Student: Which surface does this antibody Fv cover on its target, a bacterial RelE/ParE family toxin from a type II toxin-antitoxin system?

The target sequence is: MRVVRYHPEAREEFLRQVAWYAGFSTRLAERYDRAVRKAEVQAAEAPEQWPPYSFRTRRIIDRTFKFSLVYFHNENEIYVVALAPMQRKPAYWKARLSDG

The starting heavy and light chains are: VH: EVQLQESGPSLVKPSQTLSLTCSVTGDSKTRGIWSWIRKFPGNKLEYMGYIIFETMTNYHPSLKSRISITRDTSKNQYYLQLNSVTTEDTATYYCARGNLEYWGQGTSVTVSS VL: DIVLTQSPATLSVTPGDSVSLSCRASQSIEDFLHWYQQKSHESPRLLIKYASTSMSGIPSRFSGSGSGTDFTLSINSVETEDFGMYFCQQEDVQADTFGGGTKLEIK

Modelled complex:
Amino acid sequence: MRVVRYHPEAREEFLRQVAWYAGFSTRLAERYDRAVRKAEVQAAEAPEQWPPYSFRTRRIIDRTFKFSLVYFHNENEIYVVALAPMQRKPAYWKARLSDG
Amino acid sequence: EVQLQESGPSLVKPSQTLSLTCSVTGDSKTRGIWSWIRKFPGNKLEYMGYIIFETMTNYHPSLKSRISITRDTSKNQYYLQLNSVTTEDTATYYCARGNLEYWGQGTSVTVSS
Amino acid sequence: DIVLTQSPATLSVTPGDSVSLSCRASQSIEDFLHWYQQKSHESPRLLIKYASTSMSGIPSRFSGSGSGTDFTLSINSVETEDFGMYFCQQEDVQADTFGGGTKLEIK
Repeated sequence: MRVVRYHPEAREEFLRQVAWYAGFSTRLAERYDRAVRKAEVQAAEAPEQWPPYSFRTRRIIDRTFKFSLVYFHNENEIYVVALAPMQRKPAYWKARLSDG
Repeated sequence: EVQLQESGPSLVKPSQTLSLTCSVTGDSKTRGIWSWIRKFPGNKLEYMGYIIFETMTNYHPSLKSRISITRDTSKNQYYLQLNSVTTEDTATYYCARGNLEYWGQGTSVTVSS
Repeated sequence: DIVLTQSPATLSVTPGDSVSLSCRASQSIEDFLHWYQQKSHESPRLLIKYASTSMSGIPSRFSGSGSGTDFTLSINSVETEDFGMYFCQQEDVQADTFGGGTKLEIK
């Protein structure tokens, strides 16, 4: 199974969202974490079965917590470029593709 | 403005390794996808592969056993290595950046004895 | 693998004519289709991204349309600088492909 790696800003999105849910309850934050981990496993097991998105990415949508796991892949790894909230503008994460 | 320039040998012998460099100058705030593309005699274009985030590569399936794309961020350079070349690898080679928004001028490579 | 079929292979026109270039995908690619122009002795230039979005600096006479499997690049009132090769390209994470090209030439 492919190794999952996160862009630093995507990891910050995850941590921010975990903290936000934890403000309501620890249990809700744990459910969010499990939803993200489920998306990671789905991408790692069958990366080509999920819809193409812009800039050569694919995305897995979670409708419960309203995020998209936006990723690149190859034979060895999944690289998560965004944990995109559904309410944000499409491709707001494209700045992360620049050297920085 | 972003400028890309390919460099390397114009003639390579069969079975050798083709090594090309893409040098990038100007504003580097374009998208970080770095690609190699080639055009065969007869105007057929082939997308060879890309590198992003310094180590994440994706290659054309027909090339995956003999292609390598690497990056030197400190020199703002990208490299193509194509092993075990044959006359069928004769082409004009282009580097491109920003999901093919910026292309180099191309470098003609002939594979011949 | 996704095959892009461009037609016609050659299109001979007089400056001032309006033309349409076709690109057909072997399976749906939604709007992940791009158009390039390559003039003689030049590198390819991206004209249209995502089927219909014109790149900055591209003359308004160029427009793209279509989705799914059928895509069209339209050139309204061809100018002498427009002659050359036109390629469509689909964006797939594993294997991008280009169409075989349409040569736009003077009649």

Tutor: It covers the target's loop from Pro52 to Arg56, a strand surface including Phe72, His73 and Tyr79, and the helix end around Leu97. Heavy-chain CDR-H2 lies against the strands, while both chains surround target Arg56. Numbering is sequential along each chain. All structures and binding changes here are computed, not measured. Each variant is compared with the parent sequence, meaning the best design so far.

Student: Does threonine in place of heavy-chain Lys29 do anything to binding at all?

Tutor: Yes, it is predicted to weaken it greatly. Lys29, in CDR-H1, has no steady contact with the target, and the variant has no reliable pose, so contacts don't explain the loss. Lysine stays.

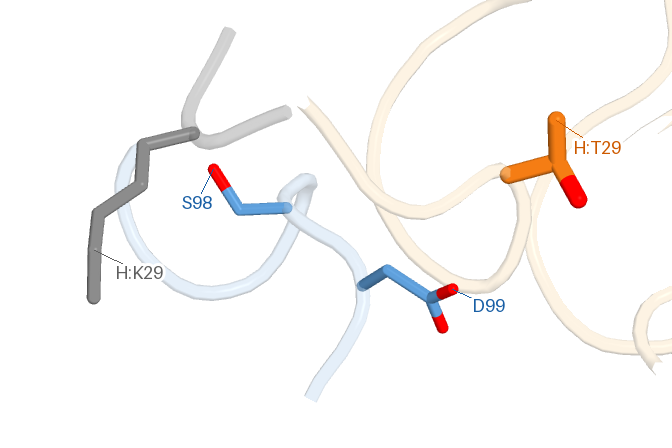
Threonine in place of heavy-chain Lys29, laid onto the parent's pose near target Ser98 and Asp99, with the old side chain gray, the new one orange and target residues blue. These views use one predicted model apiece and draw its polar contacts as dashes; the text follows the consensus of the predictions, so the two can differ.

Student: Can I order serine in place of heavy-chain Leu100 without worrying about losing binding?

Tutor: No, predicted binding drops sharply. Leu100, in CDR-H3, only grazes target Arg56, yet with serine the complex cannot be placed with confidence. Perhaps leucine's hydrophobic bulk supports the loop itself, which a small polar side chain would do poorly.

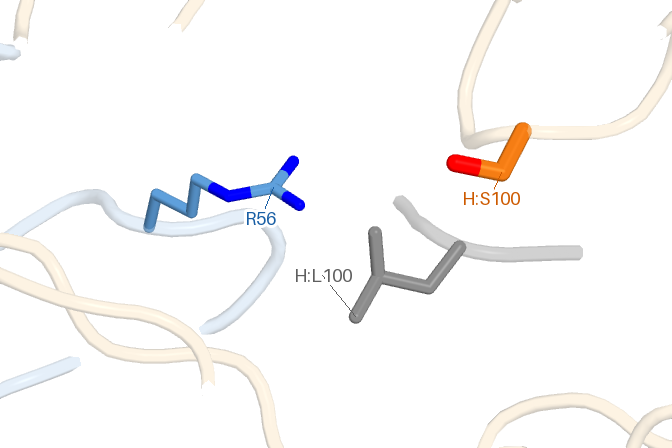
Serine in place of heavy-chain Leu100, with target Arg56.

Student: I'm tempted to drop phenylalanine in place of heavy-chain Met56 from the panel. Would I miss a better binder?

Tutor: Yes, keep it; it is predicted to bind better. Met56, in CDR-H2, rests against target Phe72, His73, Asn74 and Glu77. Phenylalanine keeps these except Glu77 and reaches Tyr79, so a rigid ring plausibly suits this aromatic patch. Elsewhere, heavy-chain Ile52 meets target Leu97 and heavy-chain Lys64 settles against target Glu75, while light-chain Val93 stops packing against target Arg58. This variant becomes the parent sequence.

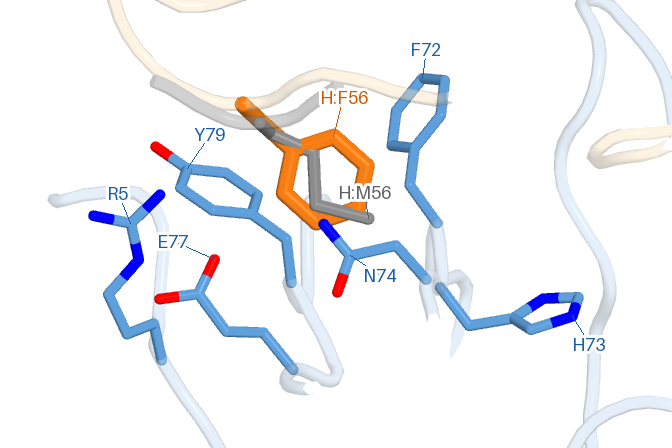
Phenylalanine in place of heavy-chain Met56, with target Phe72, His73, Asn74, Glu77 and Tyr79.

Student: Does valine in place of the new heavy-chain Phe56 leave binding unchanged?

Tutor: No, modelled binding goes far down, and no dependable pose emerges. Valine is hydrophobic but short and branched, and probably cannot span the patch from target Phe72 to Tyr79 as the ring does.

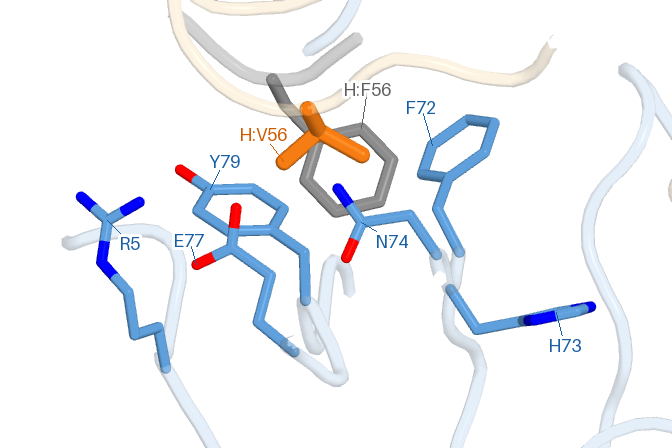
Valine in place of heavy-chain Phe56, with target Phe72, His73, Asn74 and Tyr79.

Student: What does phenylalanine in place of heavy-chain Tyr50 do to affinity for the target?

Tutor: It lowers predicted affinity a great deal. Tyr50, in CDR-H2, lies against target Arg56, and the variant's placement is uncertain. Only the hydroxyl is removed, which suggests that it matters, although no hydrogen bond from it to the target shows why.

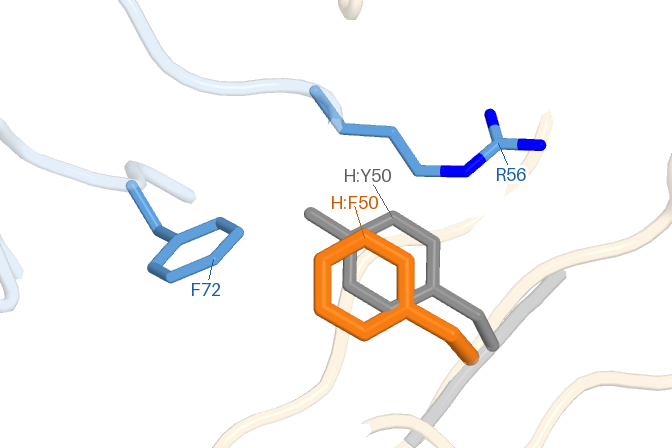
Phenylalanine in place of heavy-chain Tyr50, with target Arg56 and Phe72.

Student: Does serine in place of heavy-chain Phe56 have any effect on binding?

Tutor: Yes, a large predicted weakening, with no trustworthy pose. Serine offers little surface to replace the ring's packing against target Phe72 and Tyr79. Taken with valine and methionine, it suggests that this position needs size and reach. Phe56 stays.

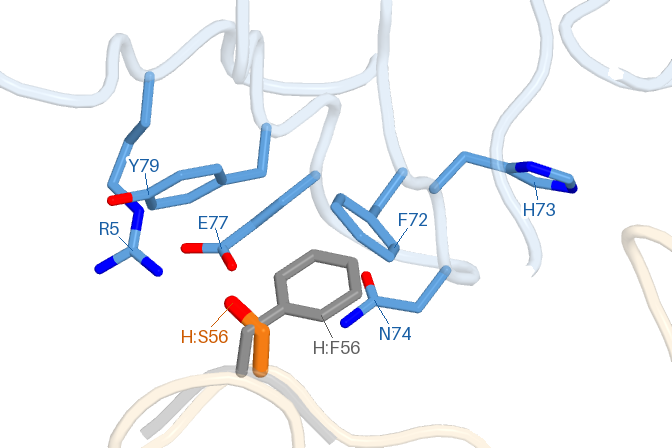
Serine in place of heavy-chain Phe56, laid onto the parent's pose, with target Phe72, His73, Asn74 and Tyr79.

Student: Can I order valine in place of heavy-chain Asn99 without risking binding?

Tutor: No, binding is expected to fall steeply. Asn99, in CDR-H3, packs against target Phe55 and hydrogen-bonds to Arg56. The variant's pose is unresolved, but valine's side chain cannot hydrogen-bond, so the arginine would likely lose a polar partner.

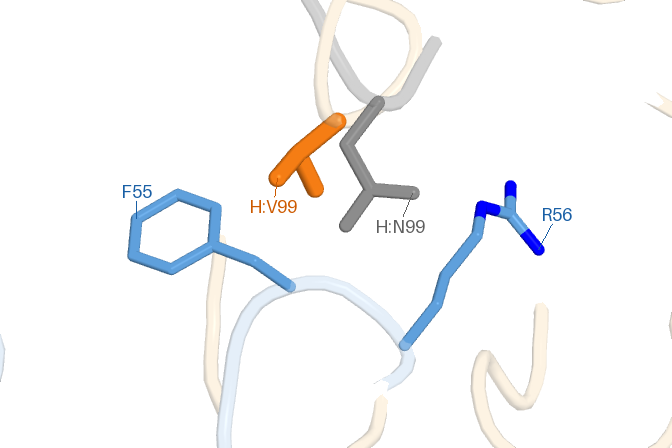
Valine in place of heavy-chain Asn99, with target Phe55 and Arg56.

Student: If I drop tyrosine in place of light-chain Phe32 from the panel, do I miss a better binder?

Tutor: No, drop it; predicted binding declines heavily. Phe32, in CDR-L1, sits against target Pro52 and Tyr53, and tyrosine yields no convincing pose. The added hydroxyl may crowd that contact or be buried without a partner, but that is conjecture.

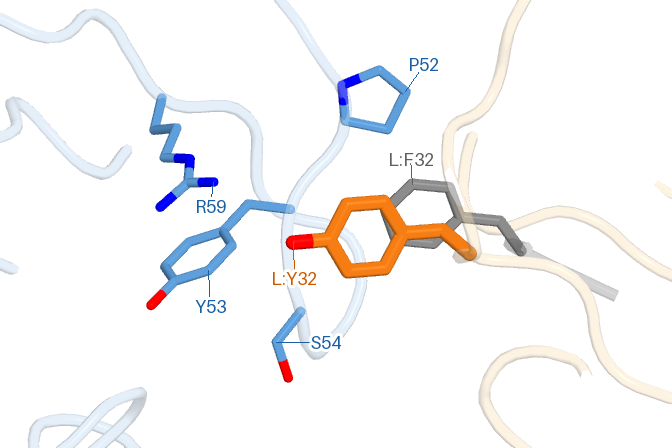
Tyrosine in place of light-chain Phe32, with target Pro52, Tyr53, Ser54 and Arg59.

Student: Is binding unchanged with threonine in place of heavy-chain Ile52?

Tutor: No, computed binding goes down a long way. Ile52, in CDR-H2, touches target Phe72 and Leu97, both hydrophobic. The variant has no reliable placement; threonine keeps the branching but is smaller and polar, so it probably fills that space poorly.

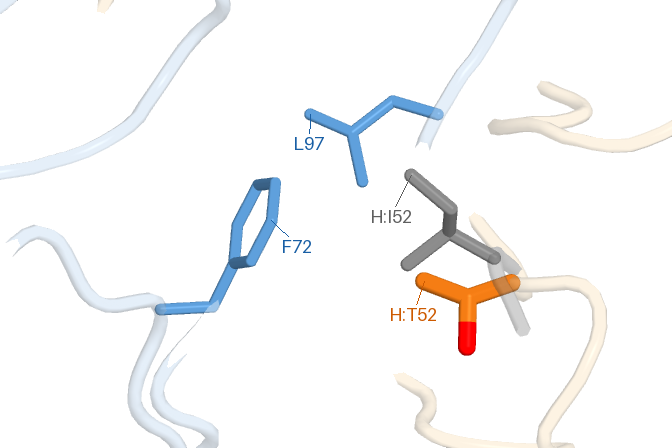
Threonine in place of heavy-chain Ile52, with target Phe72 and Leu97.

Student: What does leucine in place of heavy-chain Tyr50 do to affinity?

Tutor: It lowers it greatly in the prediction, leaving the pose in doubt. Leucine lacks both the hydroxyl and the flat ring that lies against target Arg56. As with phenylalanine, hydrophobic bulk alone seems insufficient.

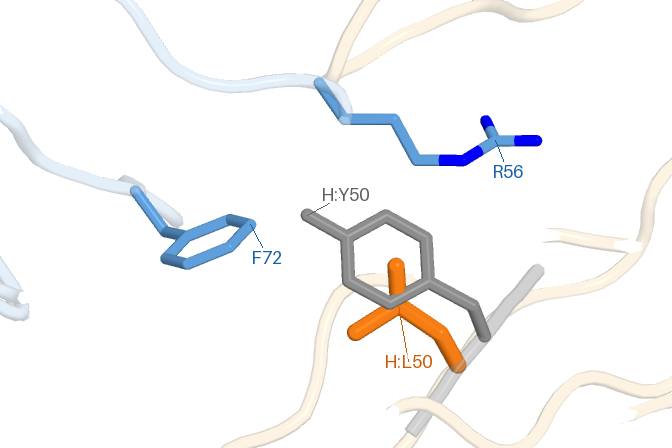
Leucine in place of heavy-chain Tyr50, with target Arg56 and Phe72.

Student: Does serine in place of light-chain Asp92 do anything to binding?

Tutor: Yes, it is predicted to strengthen it. Asp92, in CDR-L3, forms a salt bridge with target Arg58, whereas serine holds that residue through a backbone hydrogen bond. Light-chain Val93 also loses its packing against target Arg56 and His73, and light-chain Gln94 against His73, so the contacts don't readily explain the gain. Possibly the salt bridge does not repay the cost of stripping water from aspartate. This is the new parent sequence.

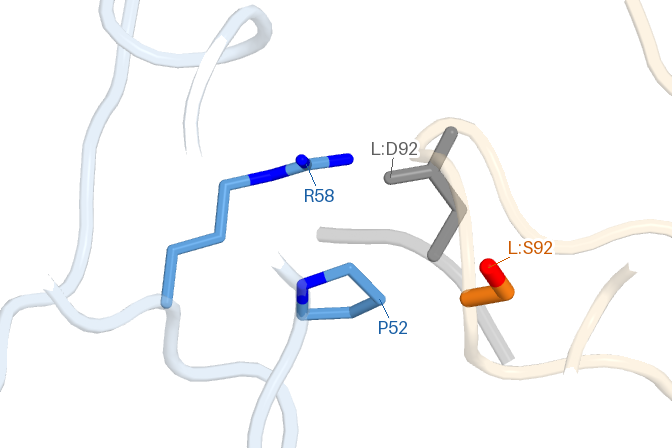
Serine in place of light-chain Asp92, with target Pro52 and Arg58.

Student: Can I order phenylalanine in place of heavy-chain Ile33 without worrying about losing binding?

Tutor: Yes, predicted binding improves. Ile33, in CDR-H1, packs only against target Arg56, while phenylalanine also reaches Phe55 and Phe72, apparently linking the target's loop and strand with a broad aromatic face. Heavy-chain Arg31 gains packing with target Ala95, and light-chain Asp96 with target Arg56. Heavy-chain Tyr50 eases off target Arg56, and light-chain Tyr50 off target Ser54. Phe33 joins the parent sequence.

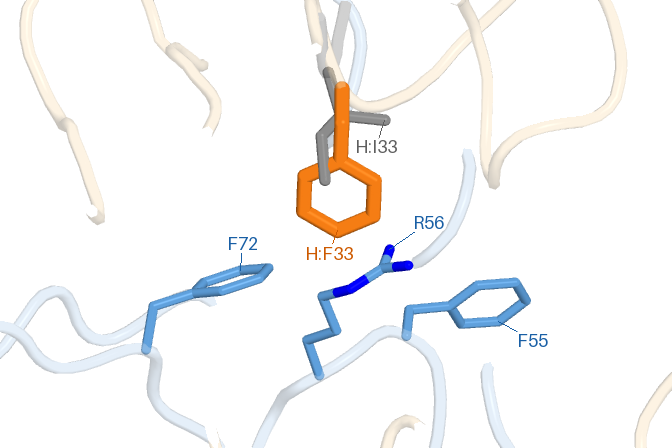
Phenylalanine in place of heavy-chain Ile33, with target Phe55, Arg56 and Phe72.

Student: I'm tempted to drop threonine in place of heavy-chain Arg31. Would that mean missing a better binder?

Tutor: No, it is predicted to bind about the same. Arg31, in CDR-H1, lies along target Ala95, Leu97 and Ser98, while threonine touches Lys94 instead. Heavy-chain Tyr50 regains its packing against target Arg56, but light-chain Lys49 comes near the like charge of target Lys94. These changes may cancel, and the parent sequence keeps arginine.

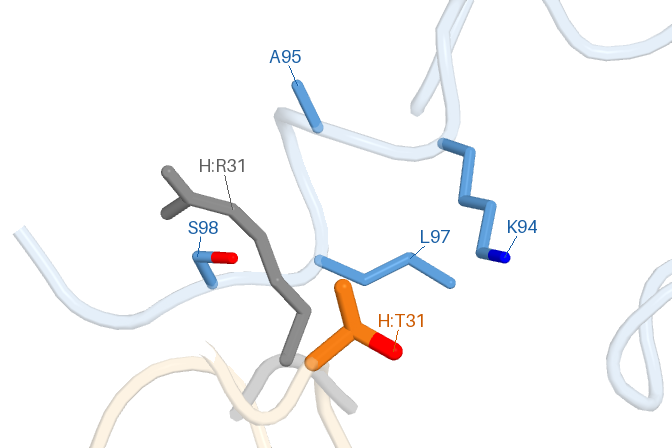
Threonine in place of heavy-chain Arg31, with target Lys94, Ala95, Leu97 and Ser98.

Student: Does leucine in place of light-chain Val93 leave binding unchanged?

Tutor: No, predicted binding goes down, though not drastically. Val93, in CDR-L3, just brushes target Arg58, and leucine makes no lasting contact. Light-chain Phe32 and Tyr50 gain packing with target Ser54, and light-chain Gln94 hydrogen-bonds to target Glu48, so the contacts leave the decline largely unexplained. Valine stays.

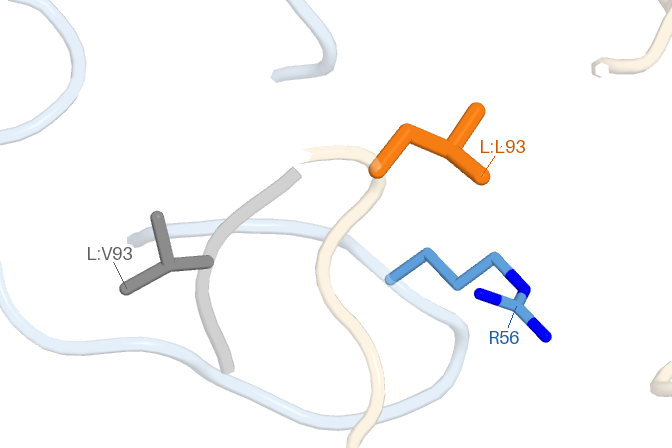
Leucine in place of light-chain Val93, with the old binder laid onto the new pose, beside target Arg56.

Student: What does valine in place of heavy-chain Tyr50 do to affinity?

Tutor: It lowers modelled affinity sharply. Tyr50 now only skims target Arg56 and Phe72, and valine has no steady contact. Its heavy-chain neighbours rearrange: Phe33 gains target Leu97, Phe53 gains target Arg96, Ile52 trades target Leu97 for Phe72, and Arg31 loses target Ala95 and Ser98. Since phenylalanine and leucine also fare badly, the complete tyrosine may help position the surrounding loops.

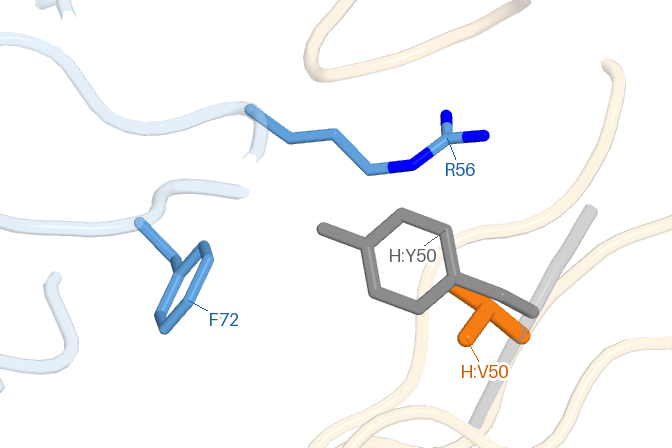
Valine in place of heavy-chain Tyr50, with target Arg56 and Phe72.

Student: Does tyrosine in place of heavy-chain Gly32 do anything to binding at all?

Tutor: Yes, it greatly weakens predicted binding. Gly32, in CDR-H1, hydrogen-bonds backbone to backbone with target Leu97; tyrosine loses that bond and rests against Ser98. On the heavy chain, Tyr50 regains target Arg56 and Ile52 moves from target Leu97 to Phe72, but Arg31 loses target Ala95 and Thr55 loses a hydrogen bond to target Arg5. Glycine probably permits a close backbone approach that a bulky side chain prevents.

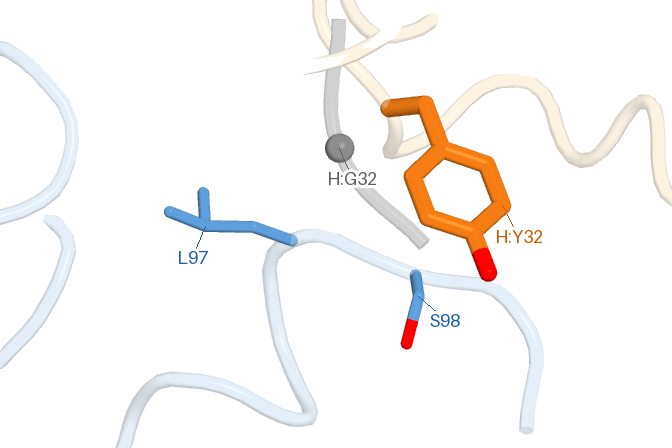
Tyrosine in place of heavy-chain Gly32, with target Leu97 and Ser98.

Student: Which design comes out best overall?

Tutor: The one with heavy-chain Phe33 and Phe56 and light-chain Ser92. It is predicted to bind far better than the start, with a confidently modelled interface.

Its sequence is: VH: EVQLQESGPSLVKPSQTLSLTCSVTGDSKTRGFWSWIRKFPGNKLEYMGYIIFETFTNYHPSLKSRISITRDTSKNQYYLQLNSVTTEDTATYYCARGNLEYWGQGTSVTVSS VL: DIVLTQSPATLSVTPGDSVSLSCRASQSIEDFLHWYQQKSHESPRLLIKYASTSMSGIPSRFSGSGSGTDFTLSINSVETEDFGMYFCQQESVQADTFGGGTKLEIK

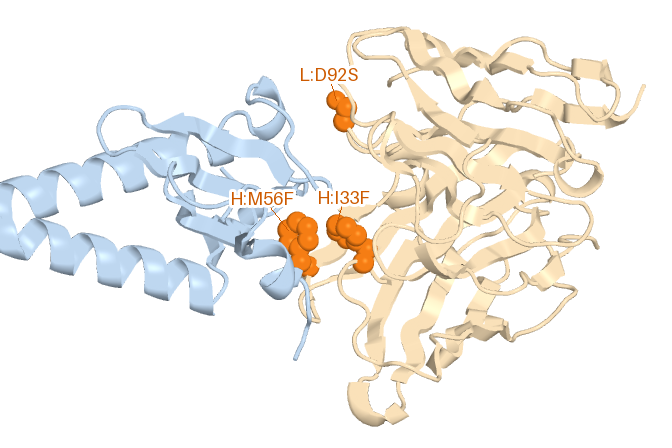
The whole final complex, with the target pale blue, the binder pale orange and side chains that differ from the start as orange spheres.

Student: So what does this target want from a binder?

Tutor: The predictions favor broad hydrophobic side chains over its aromatic surface: heavy-chain Phe33 across target Phe55, Arg56 and Phe72, heavy-chain Phe56 against target Phe72 and Tyr79, heavy-chain Ile52 against target Leu97, and light-chain Phe32 against target Pro52 and Tyr53. Heavy-chain Phe53 also covers the strands, though no variant tests it.

Around target Arg56 they favor polar partners, notably heavy-chain Asn99, with light-chain Glu91 bonding to the loop's backbone and light-chain Asp96 forming a salt bridge; those two are also untested. Beside target Arg58, neutral serine at light-chain 92 is preferred to aspartate, and the backbone of target Leu97 is best met by glycine at heavy-chain 32.

They disfavor small side chains at heavy-chain 56, threonine at heavy-chain 52, valine at heavy-chain 99, and tyrosine at position 32 of either chain. Heavy-chain 31 tolerates threonine, but sparse contact does not make a position free to change: the predictions favor keeping heavy-chain Lys29, Tyr50 and Leu100, and light-chain Val93.